The binder covers a surface of helices and adjoining loops, mixing hydrophobic and charged side chains, on a VapC family toxin from a type II toxin-antitoxin system of the Terrabacteria group.

Target sequence: MSKWVLDASALLVLLNREPGSDKVEEALAKGASVTAVNLSEVVAKLNDAGMPEQAIRQALGALPMTVVDFDEDLAYRAGLLRQATRGAGLSLGDRACLALAQRTGVAALTADRGWTTLKVNVSVRAVR

Starting binder, an 82-residue minibinder: NKKKMMIKVKLYLAELLVRLAVKGVDESEELIEYAFEIFDEAEKDAEENIEDPEEREAVLSAIRESREEAKRKVEEKLKELQ

The two are predicted to dock like this:
């Protein structure tokens, strides 16, 4: 059972060896999930940086995490989070991450410290 | 160079998988096996794709050193489980 939901920024911290990567490793060791929407964001960033598809699939596919489909339930949850997060400028992917954390009752892990001040019923931790 | 970047990515990934495996994640044995397959891939890629002999040998040396450290970490973990 997962103890964490990762957003795209947290995964990029790990893959880019940024400060806070040890926190993401710890989350993976305890059990982590990521939505397919956030996975897509990471794929796009790696591809933009020049990584070919095969290498991206190898790196992300090897990580011991659960990729969660963006289903109808998460679509409603993410849509309903928009008003509560309007001033923070969160993307659909950001709200998908929060929606999964909400559904599962576990904390979201992010590199965006702005999330820690959100008035949402979701526990959030920053990687740094 | 994209090929050198890819070798570095593989090396980091292999090292990461070993660290996760020694922490005791589920399916640690599979992660260890895959990590060493990735070390092999990185070594093959360096041999085949780095043209400058001095640079190639430096990269190969780094990969081999990392593999030996990974072996040592795995062996230490296995001794702890005895």
């Amino acid at each position: 059972m997962s103890k964490w939901v990762l957003d795209a920024s947290a995964l990029l911290v790990l893959l880019n060896r940024e400060p806070g990567s040890d926190k993401v490793e710890e989350a993976l060791a305890k059990g982590a999930s990521v939505t397919a929407v956030n996975l897509s964001e990471v794929v796009a960033k790696l591809n933009d940086a020049g990584m070919p598809e095969q290498a991206i699939r190898q790196a992300l596919g090897a990580l011991p995490m659960t990729v969660v489909d963006f289903d109808e339930d998460l679509a409603y949850r993410a849509g309903l989070l928009r008003q509560a997060t309007r001033g923070a400028g969160l993307s659909l992917g950001d709200r998908a991450c929060l929606a999964l954390a909400q559904r599962t009752g576990v904390a979201a892990l992010t590199a965006d410290r702005g999330w820690t001040t959100l008035k949402v019923n979701v526990s959030v931790r920053a990687v740094r | 160079n994209k090929k050198k970047m890819m070798i570095k990515v593989k090396l980091y990934l292999a090292e990461l998988l070993v660290r996760l495996a020694v922490k005791g994640v589920d399916e640690s044995e599979e992660l260890i096996e895959y990590a060493f397959e990735i070390f092999d891939e990185a070594e093959k890629d360096a041999e085949e794709n780095i043209e400058d002999p001095e640079e190639r040998e430096a990269v190969l040396s780094a990969i081999r050193e990392s593999r030996e450290e990974a072996k040592r970490k795995v062996e230490e973990k296995l001794k702890e489980l005895q």

The binder's first helix supplies most contacts, running from target Met51 and Ala55, past Gln58, Ala59 and Ala62, to Glu25 and Ala29. Its second helix also reaches Gln58 and Ala62. All structures and binding changes here are computed predictions, not measurements. Each variant carries replacements in the binder and is compared with the template, the best design so far.

## Variant 1

Is L13R, in the first helix, predicted to strengthen or weaken binding?

Result: Predicted to weaken it greatly. Binder Leu13 rests against target Gln58, Ala59 and Ala62, whereas the arginine variant has no reliable docked position. Two alanines offer nothing to offset a charge, so burying arginine here is probably costly.

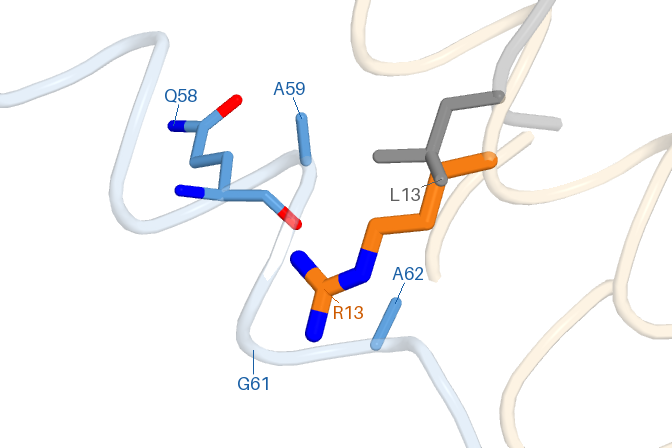
L13R beside target Gln58, Ala59 and Ala62, with the old side chain gray, the new one orange and target residues blue. Only one of the repeated predictions is pictured each time, with dashes for its possible hydrogen bonds; the description keeps to bonds found in a majority of the models.

## Variant 2

Should K10I, L16A and L17M, together in the first helix, be expected to bind worse than the template?

Result: Yes, far worse in the prediction, with no dependable placement. In the template, Lys10 grazes target Gln58, Leu16 packs against target Leu14 and Glu25, and Leu17 meets target Ala62. Shrinking Leu16 could leave a hollow, but the three effects cannot be separated.

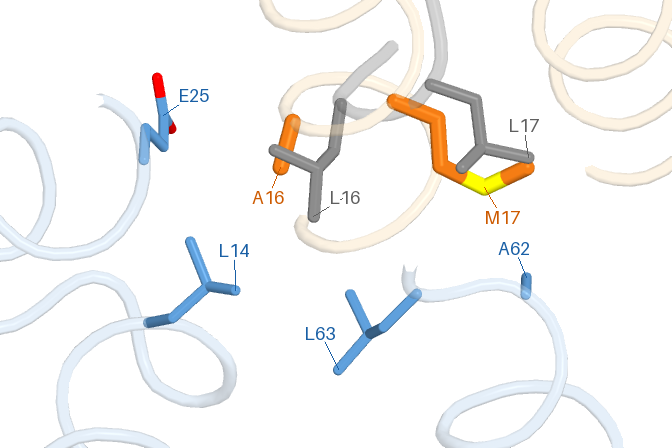
L16A and L17M with target Leu14, Glu25, Ala62 and Leu63.

## Variant 3

Is the variant with L13I, E15D and V25P predicted to bind more tightly or more loosely?

Result: Much more loosely, and its docking is uncertain. Originally, Leu13 lies on target Gln58, Ala59 and Ala62, Glu15 skims target Arg17, and the loop residue Val25 touches target Ala29. Isoleucine and aspartate suit helices less well than the residues they replace, and proline constrains the backbone, so any could contribute.

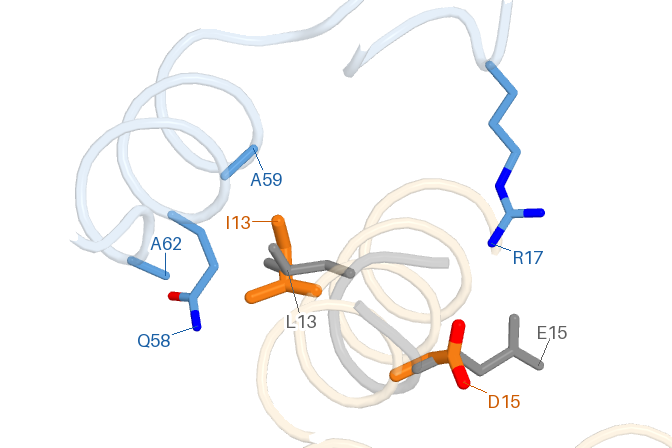
L13I and E15D with target Arg17, Gln58, Ala59 and Ala62.

## Variant 4

What binding outcome is predicted for M5L, Y34K and I38L together?

Result: Essentially unchanged binding. Binder positions 5 and 38 remain marginal contacts with target Met51 and Gln58, respectively. Lys34 only brushes target Gly61 and Ala62, where Tyr34 packs against Ala62, suggesting that this packing is dispensable. The template stays.

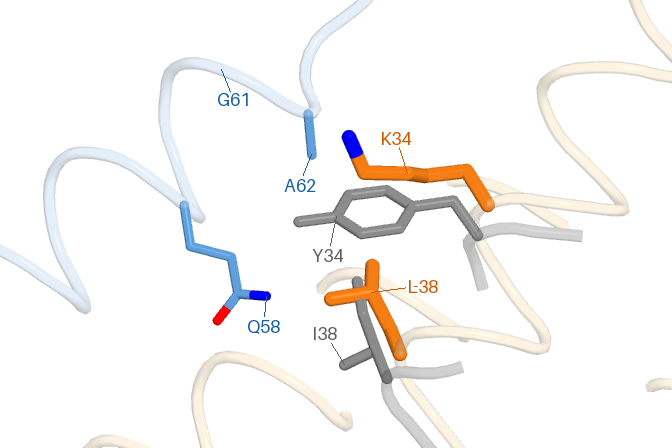
Y34K and I38L near target Gln58, Gly61 and Ala62.

## Variant 5

What is the predicted effect on binding of V25A, in the loop after the first helix?

Result: Positive. Binder Val25 presses against target Ala29, while alanine only grazes Ala29 and Pro64. Binder Lys23 gains packing against target Glu25, so the smaller side chain may let the helix end settle closer. V25A joins the template.

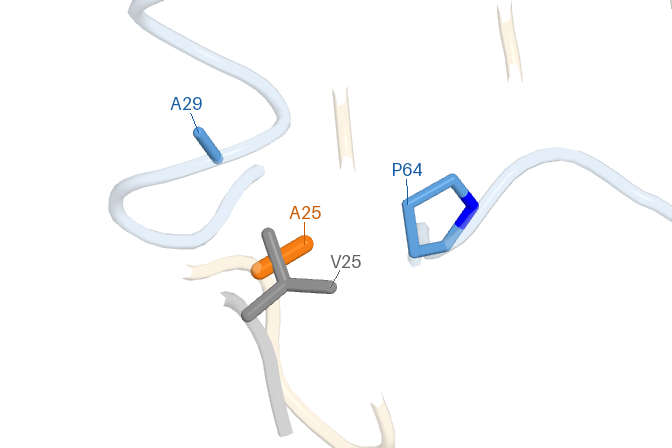
V25A with target Ala29 and Pro64.

## Variant 6

Is K23Y, at the end of the first helix, predicted to strengthen or weaken binding?

Result: Predicted to weaken it sharply. Binder Lys23 lies along target Glu25 and Ala29, but with tyrosine no convincing complex emerges. A rigid, neutral ring probably suits this acidic patch less well than a flexible, positive chain.

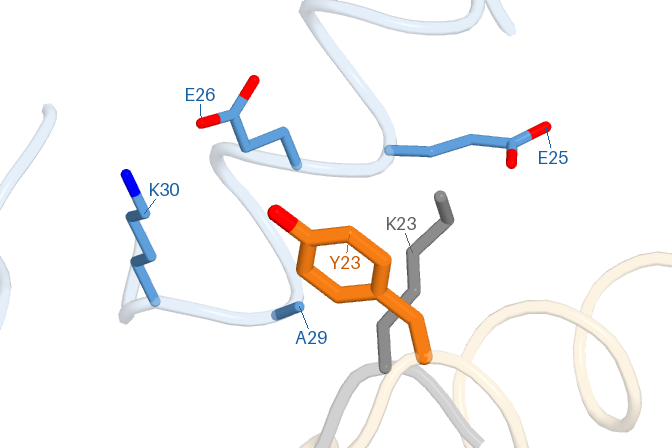
K23Y with target Glu25, Glu26, Ala29 and Lys30.

## Variant 7

Should K23N be expected to bind worse than the template?

Result: Yes, predicted binding is much worse. Asparagine loses lysine's contact with target Glu25 and scarcely reaches Ala29. It is far smaller than tyrosine, so excess bulk cannot explain both results, whereas the missing positive charge could.

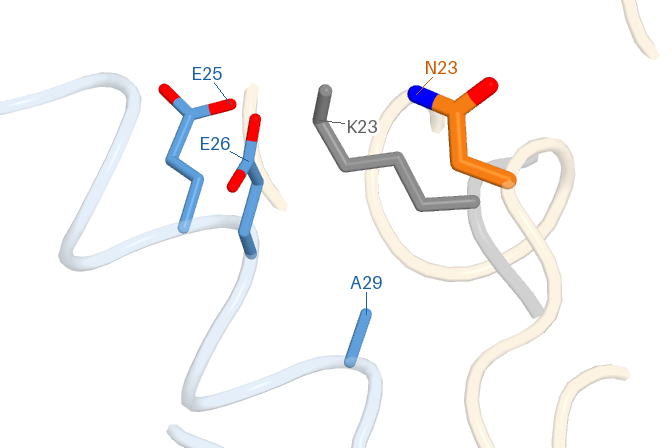
K23N with target Glu25, Glu26 and Ala29.

## Variant 8

Does E41N, in the second helix, give a tighter or a looser binder in the model?

Result: Far looser. Binder Glu41 hydrogen bonds to target Gln58, while the shorter, neutral asparagine makes no lasting contact. Binder Lys23 also loses its packing on target Ala29, hinting that the hydrogen bond helps position the whole binder.

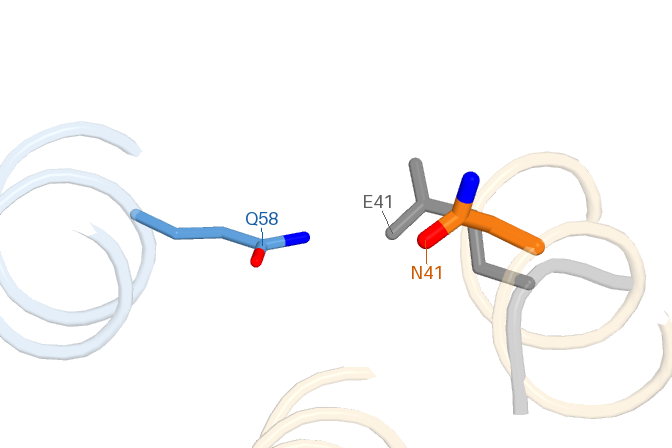
E41N with target Gln58.

## Variant 9

What binding outcome is predicted for K23R?

Result: About the same binding. Arginine preserves lysine's packing against target Glu25 and Ala29 and adds salt bridges to Glu25 and Glu26. Those bridges bring no clear gain, but the result supports a need for a long, positive side chain. The template keeps Lys23.

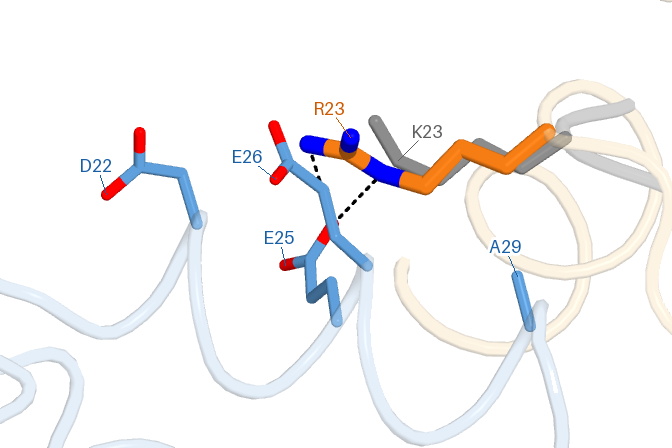
K23R with target Asp22, Glu25, Glu26 and Ala29.

## Variant 10

What is the predicted effect of V9F, in the first helix?

Result: Positive. Binder Val9 packs only against target Met51, whereas phenylalanine spans Met51 and Ala59, plausibly filling spare hydrophobic space. Further along, binder Leu20 gains contact with target Ala29, and binder Lys23 trades packing against target Glu25 for a salt bridge. V9F is carried forward.

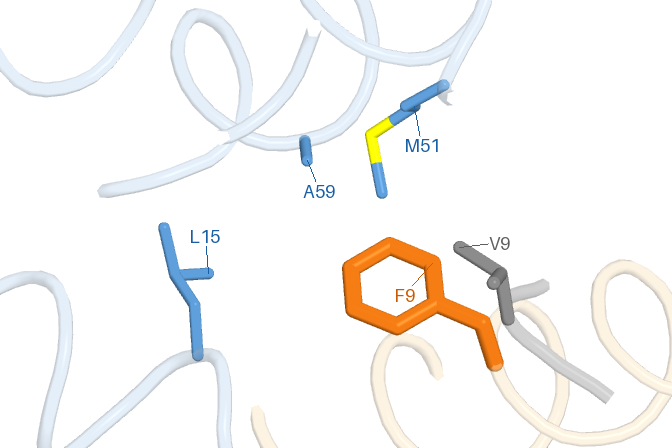
V9F with target Leu15, Met51 and Ala59.

## Variant 11

Is Y34L, in the second helix, predicted to strengthen or weaken binding?

Result: Neither; predicted binding stays about the same. Leucine packs against target Ala62 as tyrosine does, so a ring seems unnecessary. Binder Arg19 gains packing against target Glu25, while binder Ala25 loses the packing it has by now acquired on target Pro64. Tyr34 stays.

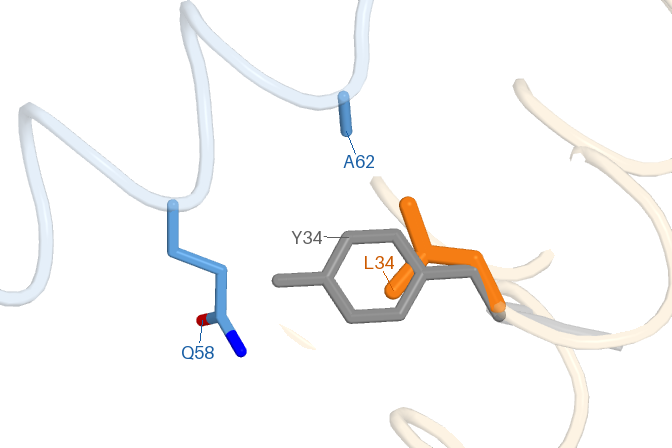
Y34L with target Gln58 and Ala62.

## Variant 12

Should Y34H be expected to bind worse than the template?

Result: No, predicted binding is about level. Histidine gives up the contact with target Ala62 and finds no stable substitute, while binder Arg19 again packs against target Glu25. Position 34 appears to contribute little, and the template is unchanged.

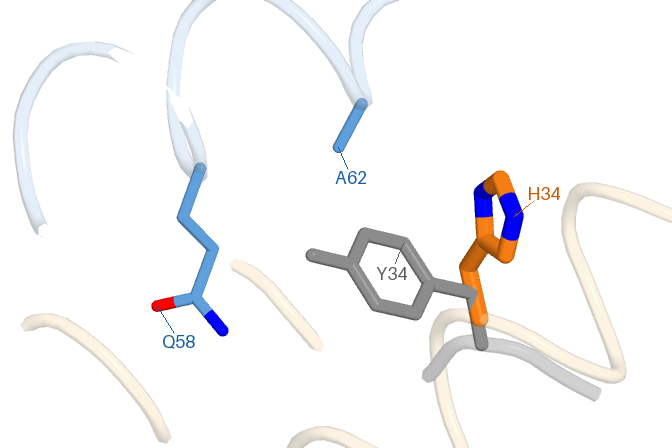
Y34H with target Gln58 and Ala62.

## Variant 13

Is the variant with M6L, D26E and S66G predicted to bind more tightly or more loosely?

Result: More tightly. Binder Met6 by now only skims target Ala55, whereas Leu6 packs against target Pro52. In the binder's loop, Glu26 grazes target Pro64, as aspartate does, and also target Met1. Position 66, in the third helix, makes no steady contact either way, and binder Leu20 loses its packing on target Ala29. The new nonpolar contact at Leu6 is a plausible cause, but no replacement is tested alone. All three enter the template.

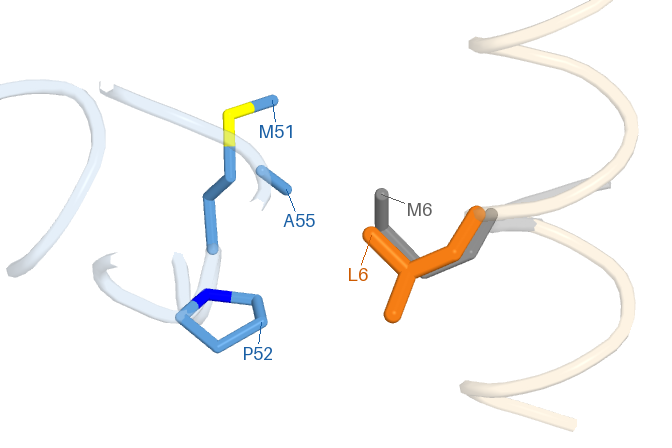
M6L with target Met51, Pro52 and Ala55.

## Variant 14

What binding outcome is predicted for S61K, in the third helix?

Result: No appreciable change. Neither serine nor lysine holds a contact with the target, so the added charge presumably has no partner there. Ser61 stays.

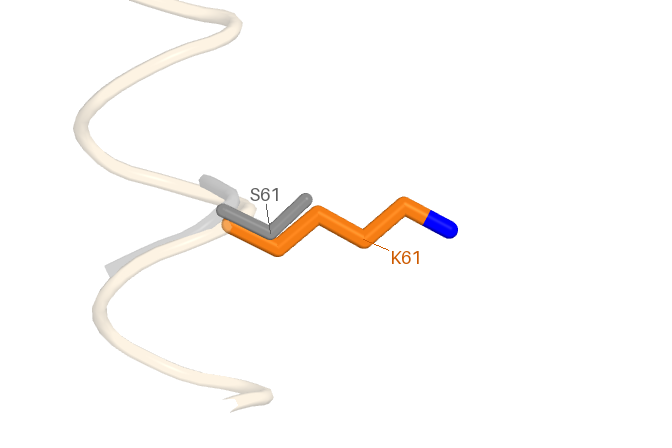
S61K, with no target residue close enough to draw.

## Variant 15

What is the predicted effect of D40N, in the second helix?

Result: Neutral. Unlike its neighbour Glu41, binder Asp40 has no lasting target contact, and neither does asparagine, which probably explains why losing this charge matters little. Asp40 stays.

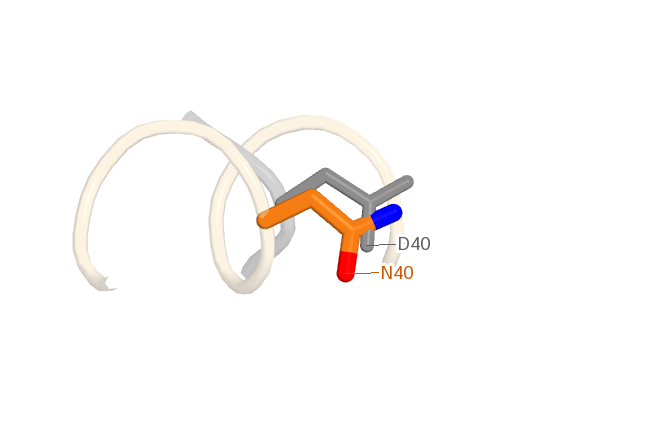
D40N, with no target residue near enough to show.

## Variant 16

Are L13F, L20K and E41H together predicted to strengthen or weaken binding?

Result: Predicted to weaken it severely, leaving no trustworthy arrangement of the complex. In the template, Leu13 packs against target Gln58 and Ala59, Leu20 sits among target Glu25, Leu28 and Pro64, and Glu41 hydrogen bonds to target Gln58. The ring may crowd its site, lysine puts charge beside nonpolar residues, and histidine may lose the hydrogen bond. Their individual shares are unknown.

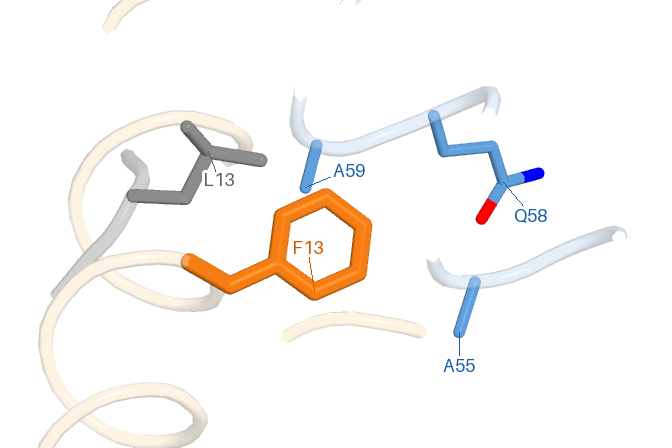
L13F with target Ala55, Gln58 and Ala59.

## What the target wants

The best design is variant 13, carrying M6L, V9F, V25A, D26E and S66G. It is predicted to bind far better than the starting binder, with a confidently modelled interface.

Final sequence: NKKKMLIKFKLYLAELLVRLAVKGAEESEELIEYAFEIFDEAEKDAEENIEDPEEREAVLSAIREGREEAKRKVEEKLKELQ

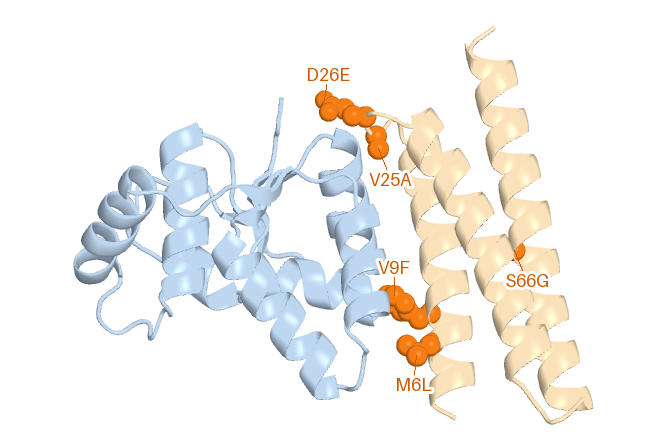
The final complex, with the target pale blue, the binder pale orange and side chains that differ from the start as orange spheres.

The predictions favor a hydrophobic face on the binder's first helix: an aromatic ring at position 9 for target Met51 and Ala59, and leucine at 13 against target Gln58 and Ala59. Leucines at 6, 16, 17 and 20 extend that face, though they are only varied in combinations. Binder Tyr12 hydrogen bonds to the backbone of target Leu14, binder Arg19 pairs with target Glu25, and binder Leu31 packs against target Pro64, but none of these is varied.

The models also favor lysine or arginine at binder position 23 beside target Glu25, a small alanine at 25, and glutamate at 41 to reach target Gln58. Positions 34, 40 and 61 tolerate the replacements tried. The predictions argue against arginine at 13, uncharged side chains at 23, and shortening Glu41 to asparagine.